# Sequence changes in a minibinder against an archaeal PepSY domain-containing protein

The target was a PepSY domain-containing protein from a Candidatus Woesearchaeota archaeon, and the sequence used may represent one domain. Its binding site consisted of β-strands rich in hydrophobic side chains, together with adjoining loops and several charged residues.

Target sequence: MVLDLKKDLECLQGKNEFKNYKNENSDSYLCAAFTILEPSKKKRWQIDYYSPKSDKMTAFLIDPIFERKDCNTLHKDNEKIHELNIDNIDIGIDDTLNIVTSLKDKSYSNEKVSKIIVILQNINKKEIWNITYLTESFHVLNVHIDAQSGELLKEKFENILSFNAH

Starting minibinder, 75 residues: MRVLVIDLNFGELVIVSVDDEDSPVDEAVEKISEELDDLPEDAKEEIKELLEEAGDKFGPYFVTSGNLLIILIEK

Co-folded model of the target and the binder:
Amino acid sequence: MVLDLKKDLECLQGKNEFKNYKNENSDSYLCAAFTILEPSKKKRWQIDYYSPKSDKMTAFLIDPIFERKDCNTLHKDNEKIHELNIDNIDIGIDDTLNIVTSLKDKSYSNEKVSKIIVILQNINKKEIWNITYLTESFHVLNVHIDAQSGELLKEKFENILSFNAH
Amino acid sequence: MRVLVIDLNFGELVIVSVDDEDSPVDEAVEKISEELDDLPEDAKEEIKELLEEAGDKFGPYFVTSGNLLIILIEK
Repeated sequence: MVLDLKKDLECLQGKNEFKNYKNENSDSYLCAAFTILEPSKKKRWQIDYYSPKSDKMTAFLIDPIFERKDCNTLHKDNEKIHELNIDNIDIGIDDTLNIVTSLKDKSYSNEKVSKIIVILQNINKKEIWNITYLTESFHVLNVHIDAQSGELLKEKFENILSFNAH
Repeated sequence: MRVLVIDLNFGELVIVSVDDEDSPVDEAVEKISEELDDLPEDAKEEIKELLEEAGDKFGPYFVTSGNLLIILIEK
């Protein structure tokens, strides 16, 4: 599964449209990748590059049709958008999802998952699988998994329907 | 209205709930902006348009003005 994302990255890097982007944004670096998993739908990675000089993020989607979207970046309290080093990813998406599903089955066994949001990014100088399970009962399980070790770093479980934003 | 927002810049997750409001979209946008430490106006307007046009559709919706992912749970 890490191999799957690496293949998409190689495909992207071979595209003339990406080469043109890098020529115009030579300072840019890979900062995140995400996908949303739904039953009966094929996984589609969005791959994000950040240019510090322009302060812009650029999102690339490869399959089934190549797309490029230029995005504004939001900054918080002098936080920096860190480079995602794909070579630091030792735990793939399948192993990560097995860890998160085991946690769900142990602690929240009555919950049925409707969508899985998978984000791979560098948080606090560490490559992190940021996993969100959305359940049919409108609960959210958000989990951070260390992409090198598979260590559970953060776990948050909330009921959206009873949540009050105060 | 119940909205899940994922901040793709830094990986933060925000849940916003607005109950019994005459203008639930406007209140939801302001609550999202507060949780994300004040969004620029173009990001707030893009979110408003997405939420007004979503109907009962779940999403996800990508907000290019702020690199956000929005999932509408309940209108």

All structures were computer models, and all effects on binding were predicted from them rather than measured. Each design was made from, and compared with, the best one so far, called the baseline. Changes always refer to the binder, and target residues are identified as such.

## Design 1: p.Ile15Phe + p.Val16Met + p.Leu68Ala + p.Glu74Asp

In the starting binder, Ile15 on strand 2 lay against target Val140, Glu158 and Ile160, and Leu68 on strand 4 against target Leu74. Glu74 grazed target Leu161, while Val16 had no stable contact. The variant was predicted to bind far worse than the baseline and could not be placed reliably. Crowding at position 15 or lost packing at 68 may have contributed.

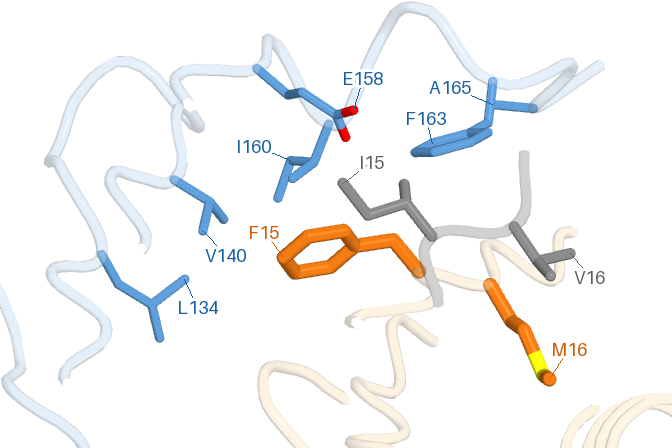
p.Ile15Phe + p.Val16Met near target Val140, Glu158 and Ile160, with old side chains gray, new ones orange and target residues blue. In every panel, a dashed line is a polar contact in that particular model; only those that persist from model to model count as bonds in the text.

## Design 2: p.Phe10Ile + p.Ser17Glu + p.Lys31Tyr + p.Pro40Leu

Loop residue Phe10 rested on target His75, Glu79 and Ile81, and Pro40 on target Leu74. Ser17 and Lys31 lacked steady partners. Computed affinity declined steeply, and no dependable complex emerged. A shorter, branched isoleucine may have failed to cover the surface reached by the Phe10 ring.

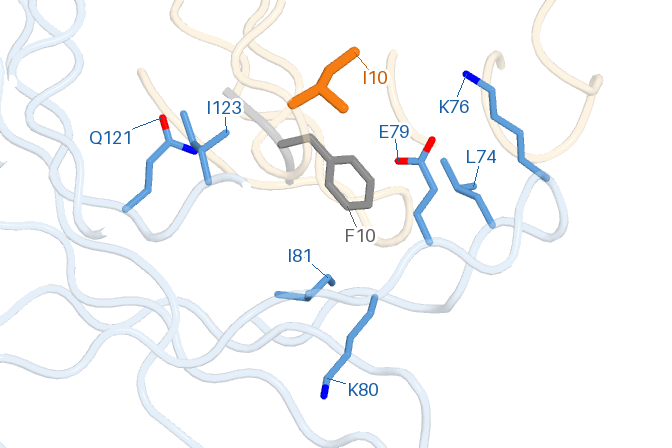
p.Phe10Ile near target Glu79, Lys80 and Ile81.

## Design 3: p.Asn9Glu + p.Gly11Phe + p.Ile15Leu

Asn9 skimmed a patch including target Met57 and Ile81, the Gly11 backbone hydrogen-bonded to target Asn130, and Ile15 met target Val140, Glu158 and Ile160. These changes appeared to hurt predicted binding severely. The binding mode was uncertain, but a charge beside hydrophobic residues and a ring replacing glycine were both plausible liabilities.

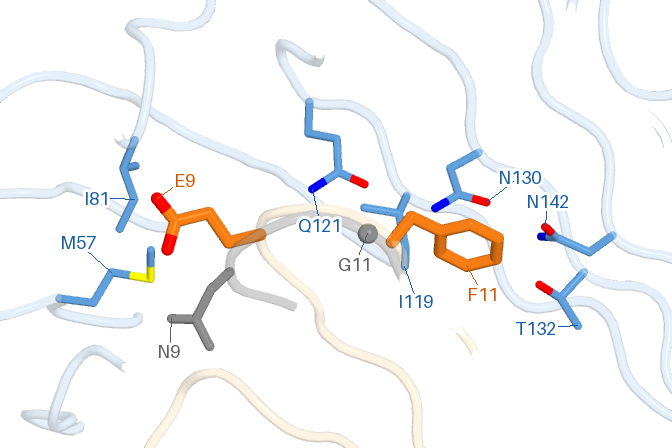
p.Asn9Glu + p.Gly11Phe, laid onto the baseline pose, near target Met57, Ile81 and Asn130.

## Design 4: p.Phe58Tyr + p.Pro60Gly + p.Leu69Met

Loop residue Phe58 touched target Leu134, while Pro60 and the strand 4 residue Leu69 shared target Ile36. As a result of the changes, modelled affinity fell. Met69 reached target Phe34, Ile36 and Ile117, and binder Gly59 gained a backbone hydrogen bond to target Lys115. However, Tyr58 and Gly60 held no steady contacts, so lost loop packing may have outweighed these gains.

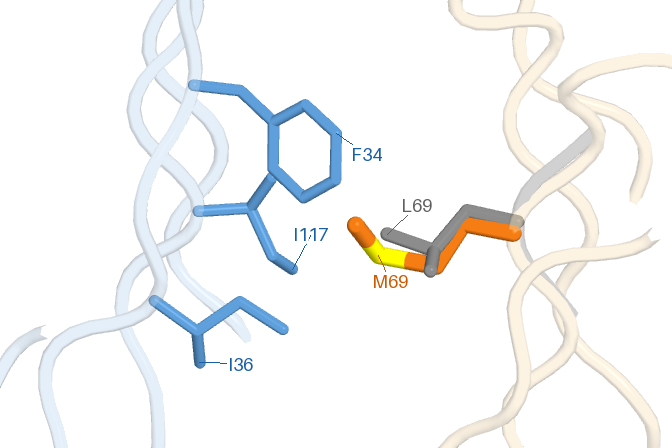
p.Leu69Met near target Phe34, Ile36 and Ile117.

## Design 5: p.Asn9Tyr + p.Leu13Thr + p.Leu39Ala

Leu13 on strand 2 covered target Thr132, Val140 and Asn142, whereas loop residues Asn9 and Leu39 made only glancing contacts. The prediction marked this combination as a likely setback. The binder shifted, Tyr9 settled against target Cys31, Met57 and Ile81, and the backbone at binder positions 7 and 8 bonded to target Gln121. Thr13 only brushed target Asn142, suggesting that weaker strand 2 packing offset the new contacts.

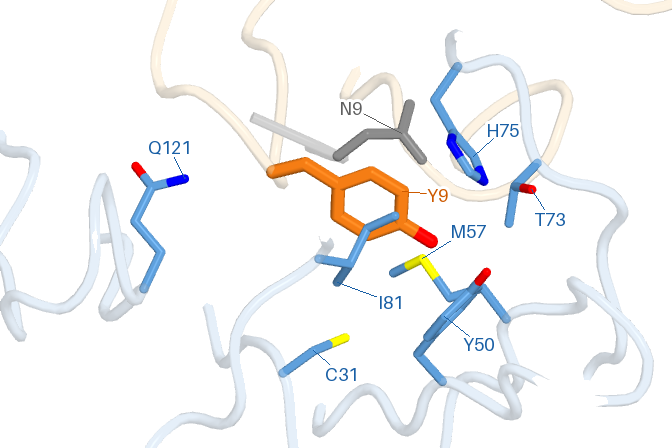
p.Asn9Tyr near target Cys31, Met57 and Ile81.

## Design 6: p.Glu12Pro + p.Ser17Val + p.Asp37Ser + p.Leu69Phe

Glu12 formed a salt bridge with target Lys76, which Asp37 grazed. Leu69 touched target Ile36, and Ser17 had no regular partner. According to the prediction, binding was much weaker, with no reliable pose. Proline removes both the charge and a backbone hydrogen-bond donor, and may have disrupted strand 2.

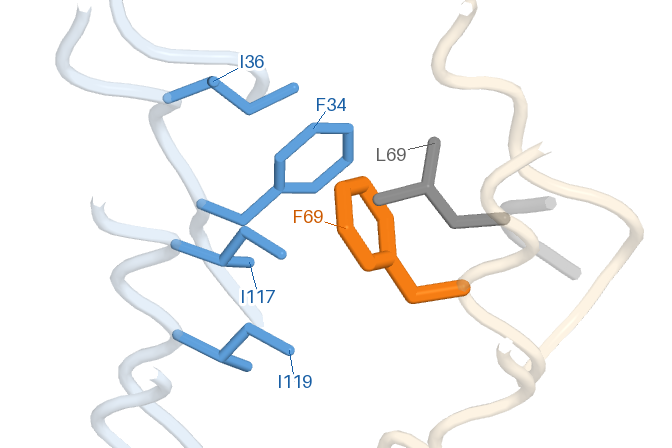
p.Leu69Phe near target Phe34, Ile36, Ile117 and Ile119.

## Design 7: p.Val16Gln + p.Asp37Phe + p.Phe62Leu + p.Ser65Val

Phe62 on strand 3 leaned on target Lys69 and Cys71, while the other replaced residues made marginal contact at most. Predicted affinity dropped far below the baseline. Without a trustworthy complex, no contact could be identified as the cause.

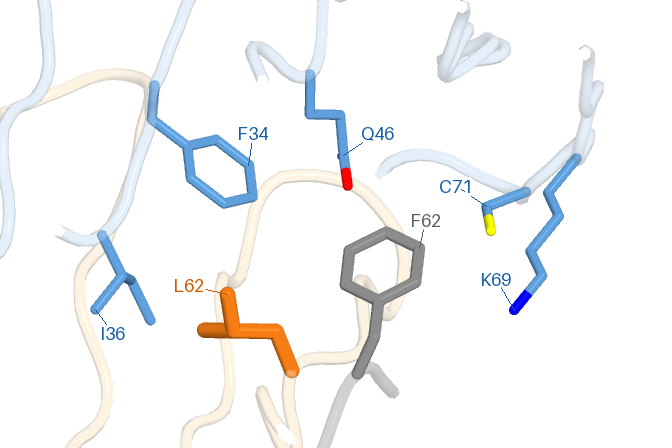
p.Phe62Leu near target Phe34, Lys69 and Cys71.

## Design 8: p.Ile15Phe + p.Asp19Tyr + p.Lys31Val + p.Leu39Ser

Of the replaced residues, only Ile15 was firmly engaged, at target Val140, Glu158 and Ile160. The set seemed very damaging to modelled binding, and the binder's placement was unresolved. As in design 1, phenylalanine may have been too bulky at position 15, although it was never tested alone.

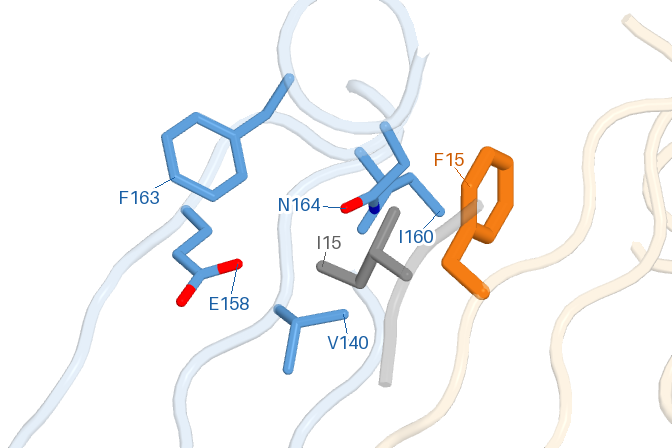
p.Ile15Phe near target Val140, Glu158 and Ile160.

## Design 9: p.Phe10Met + p.Leu39Phe + p.Pro40Trp + p.Phe62Leu

Phe10 contacted target His75, Glu79 and Ile81, and Phe62 target Lys69 and Cys71. Pro40 and, faintly, Leu39 touched target Leu74. The changes cost predicted affinity. In a shifted pose, Trp40 retained target Leu74 and Leu62 met target Phe34, but Met10 and Phe39 made only light contacts. Loss of the Phe10 ring was again a possible cause.

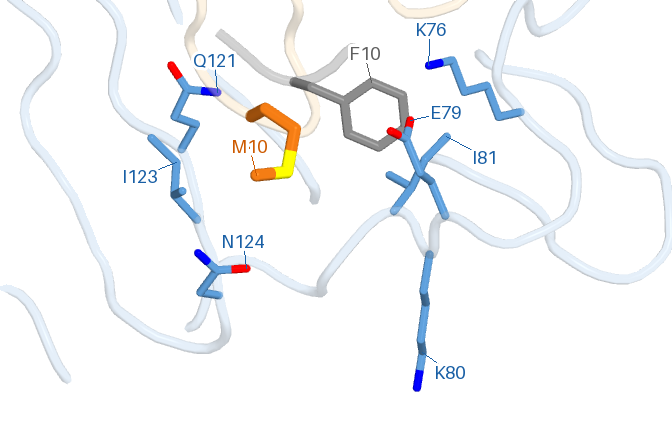
p.Phe10Met near target Glu79, Ile81 and Ile123.

## Design 10: p.Arg2Asn + p.Asn9Leu + p.Lys75Asn

Arg2 on strand 1 lay against target Ile160 and Leu161, Asn9 sat loosely near target Met57 and Ile81, and terminal Lys75 had no stable contact. The design was predicted to be a large improvement and became the baseline.

Asn2 kept the partners of Arg2, Asn75 remained free, and Leu9 nestled against target Cys31, Met57 and Ile81. As the binder shifted, Ile6 reached target Ile119, and Asp7 and Leu8 formed backbone hydrogen bonds to target Gln121. The Gly11 bond to target Asn130 and the Leu69 contact with target Ile36 were lost. Leucine probably suited the nonpolar patch better than asparagine. Design 5 had rearranged similarly without benefit, perhaps because it also gave up Leu13.

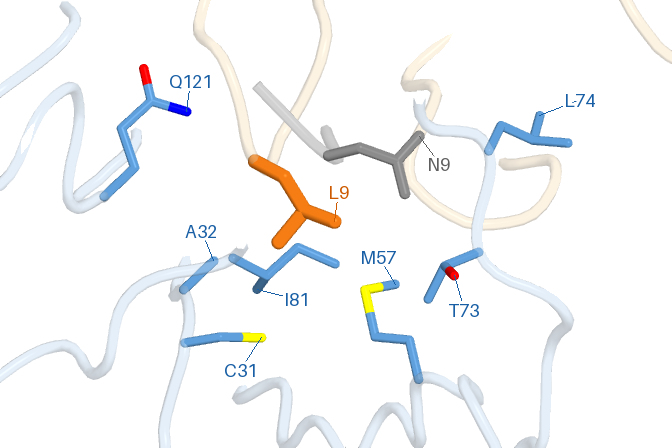
p.Asn9Leu near target Cys31, Met57 and Ile81.

## Design 11: p.Leu8Ile + p.Gly55Ser + p.Pro60Ile + p.Ile71Thr

In the new baseline, Leu8 touched target Phe34 and Ile119, Pro60 target Lys115, and Ile71 target Ile117. Gly55 on helix 2 had no steady partner. The variant was predicted to bind better and was carried forward. Ile8 kept its predecessor's contacts and added target Met57, Ile60 stayed on target Lys115, Thr71 made only weak contacts, and Ser55 made none. A better fit at position 8 was possible, but not isolated.

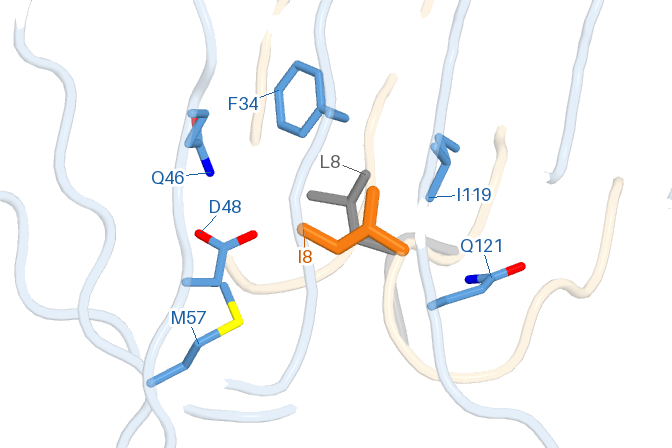
p.Leu8Ile near target Phe34, Met57, Ile119 and Gln121.

## Design 12: p.Leu50Lys + p.Tyr61Gln + p.Val63Phe + p.Ser65Val

Leu50 on helix 2 and Tyr61 and Val63 on strand 3 had no lasting target contacts, and Ser65 only grazed target Leu74. Computed affinity improved, making this design the baseline. The new side chains engaged the target no more than the old, so their contacts did not explain the gain. Valine favors β-strands and might have steadied strand 3.

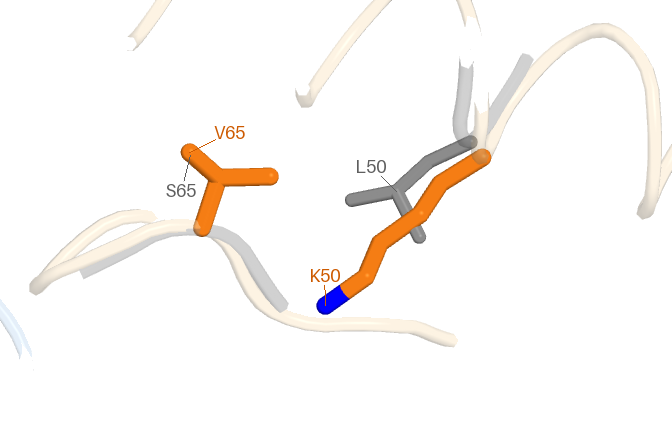
p.Ser65Val + p.Leu50Lys, with no target residue close enough to be drawn.

## Design 13: p.Leu4Phe + p.Ile8Lys + p.Gly11Met + p.Ile73Gln

Leu4 rested on target Val140, Ile8 on target Phe34, and Ile73 on target Phe138 and Ile160. Gly11 made only faint contacts. The changes appeared to weaken predicted binding greatly. Phe4 and Met11 added packing and Lys8 formed a salt bridge with target Asp48, but Gln73 lost target Ile160. The cost of placing charged or polar groups against hydrophobic surfaces may have exceeded the gains.

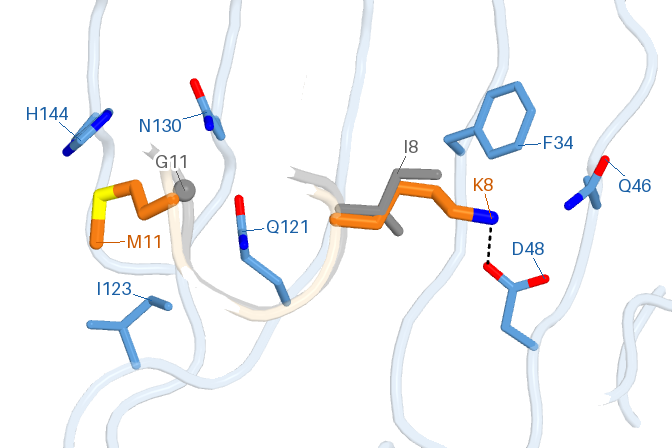
p.Ile8Lys + p.Gly11Met near target Phe34, Asp48, Ile123 and His144.

## Design 14: p.Asp7Tyr + p.Asp19Trp + p.Leu68Trp

The Asp7 backbone bonded to target Gln121, Asp19 touched target Phe163, and Leu68 met target Leu74. With these aromatic replacements, much of the modelled affinity was lost. No convincing pose was found, and the large rings may have crowded the interface or the binder's own fold.

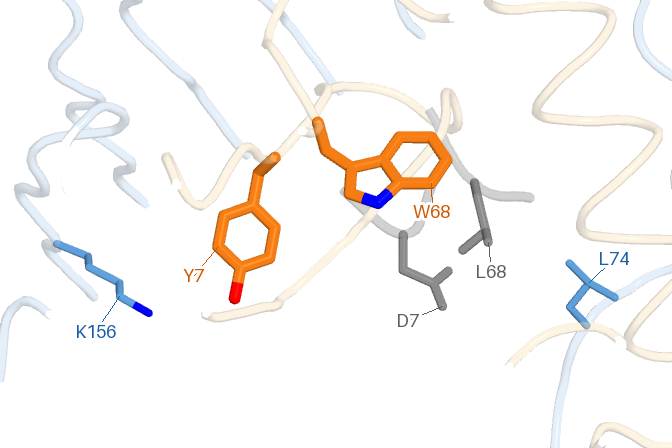
p.Asp7Tyr + p.Leu68Trp, laid onto the baseline pose, with target Leu74 and Lys156.

## Design 15: p.Asn2Ser + p.Gly11Ala + p.Leu69Met

Asn2 lay on target Ile160 and Leu161, Gly11 skimmed target Ile123 and nearby residues, and Leu69 touched target Phe34. The computed result was a likely step backward. Ser2 exchanged packing for a hydrogen bond to the target Ile160 backbone, Ala11 met target Ile123, and Met69 added target Ile117 and Ile119. Binder Phe62 lost target Leu134. As in design 4, wider methionine contacts may not have repaid packing lost elsewhere.

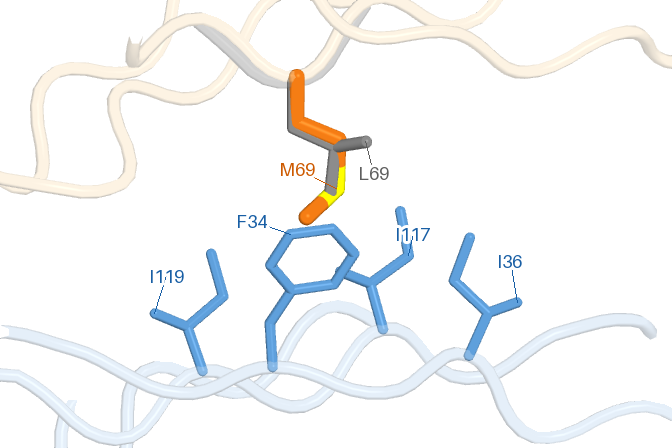
p.Leu69Met near target Phe34, Ile117 and Ile119.

## Design 16: p.Ile8Glu + p.Gly66Asp + p.Leu69Gln + p.Ile73Thr

Ile8 and Leu69 shared target Phe34, Ile73 covered target Phe138 and Ile160, and Gly66 brushed target Met57, Cys71 and Asn72. The variant was predicted to bind far worse and could not be positioned with confidence. Acidic and polar replacements probably removed much of the binder's hydrophobic face.

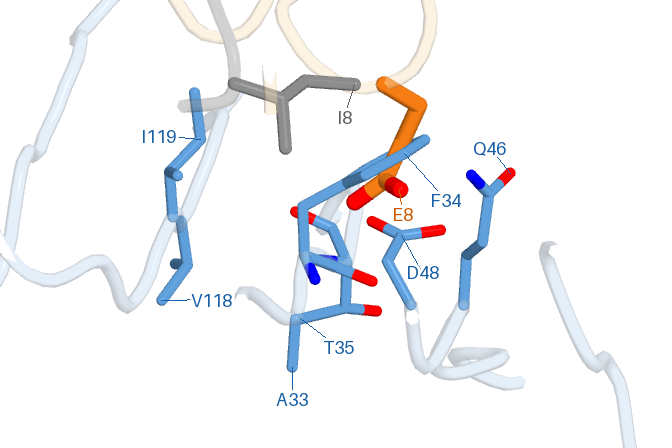
p.Ile8Glu, laid onto the baseline pose, near target Phe34, Asp48 and Ile119.

## Design 17: p.Asn2Met + p.Ile6Phe + p.Pro40Gln + p.Asn67His

Asn2 touched target Ile160 and Leu161, and Ile6 target Ile117, Ile119 and Thr132. Pro40 and Asn67 both met target Leu74, with Asn67 also bonding to its backbone and touching target Met57. Predicted affinity declined sharply. Met2, Phe6 and His67 preserved these contacts, but Gln40 disengaged, and binder Ser17 and Ile73 both lost target Ile160. These losses, possibly aggravated by bulk at position 6, may have been responsible.

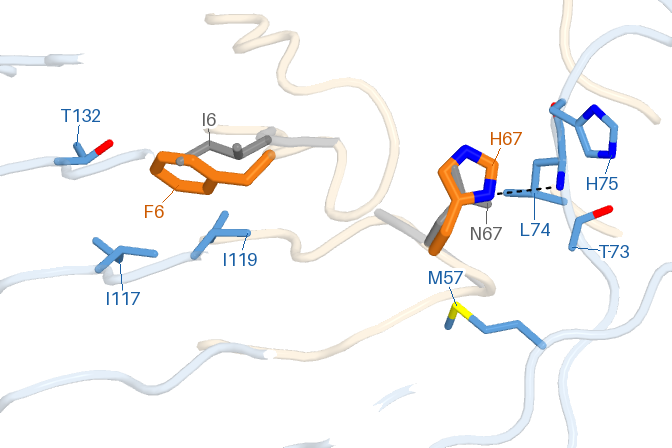
p.Asn67His + p.Ile6Phe near target Met57, Leu74, Ile117 and Ile119.

## Design 18: p.Ile6Phe + p.Ile15Arg + p.Ile60Asp + p.Leu69Lys

Ile6 contacted target Ile117, Ile119 and Thr132, and Ile15 target Glu158 and Ile160. Ile60 lay on target Lys115 and Leu69 on target Phe34. The combination seemed to hurt predicted binding. Arg15 and Asp60 formed salt bridges with target Glu158 and Lys115, respectively, and Lys69 hydrogen-bonded to target Gln46. However, Phe6 lost target Ile119, and binder Asp37 lost a salt bridge with target Lys76. The new polar bonds may not have compensated for these losses and for stripping water from charged groups.

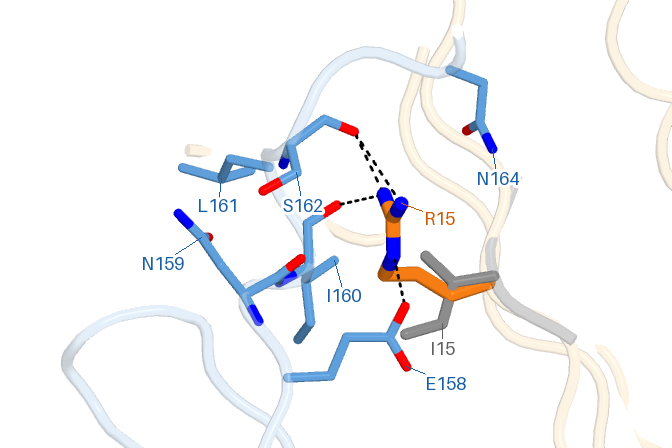
p.Ile15Arg near target Glu158, Asn159, Ile160 and Ser162.

## Final design and target preferences

Design 12, which accumulated the changes of designs 10, 11 and 12, was the best overall. Its interface was modelled with confidence, and its predicted binding was far better than that of the starting binder.

Final sequence: MNVLVIDILFGELVIVSVDDEDSPVDEAVEKISEELDDLPEDAKEEIKEKLEEASDKFGIQFFTVGNLLITLIEN

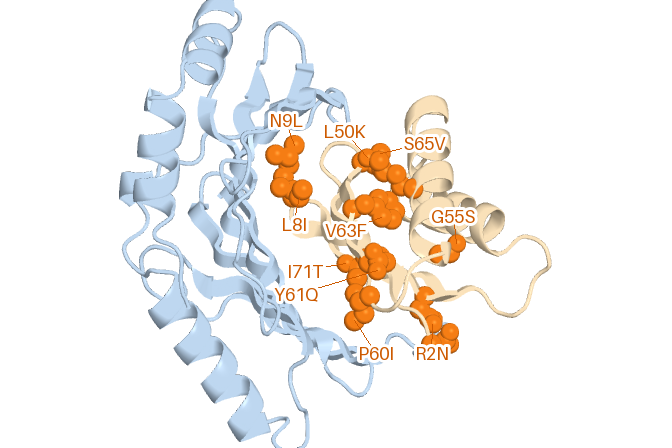
The final complex, with the target pale blue, the binder pale orange and side chains differing from the start as orange spheres.

Because changes always came in groups, preferences at single positions remained inferences. The predictions favored medium-sized aliphatic side chains over the target's hydrophobic strands: Ile6 on target Ile117 and Ile119, Ile8 and Leu69 on target Phe34, and Leu9 on target Cys31, Met57 and Ile81. Backbone hydrogen bonds from binder positions 7 and 8 to target Gln121 accompanied this packing.

Around that center, the predictions favored keeping aromatic Phe10 against target His75, Glu79 and Ile81, and Phe62 against target Ile36, Ile117 and Leu134. They also favored nonpolar Leu13 at target Asn142, Ile15 and Ile73 at target Ile160, and Pro40 and Leu68 at target Leu74. Polar links ran to target loops, from Ser17 and Asn67 to the backbone of target Ile160 and Leu74, and from Asp37 to target Lys76.

The predictions disfavored combinations that placed charged or polar residues at binder positions 8, 13, 69 or 73, aromatic rings at 6, 15 or 68, larger residues in place of Gly11, or proline in strand 2. Added contacts, even salt bridges, did not improve predicted binding in designs that carried such changes.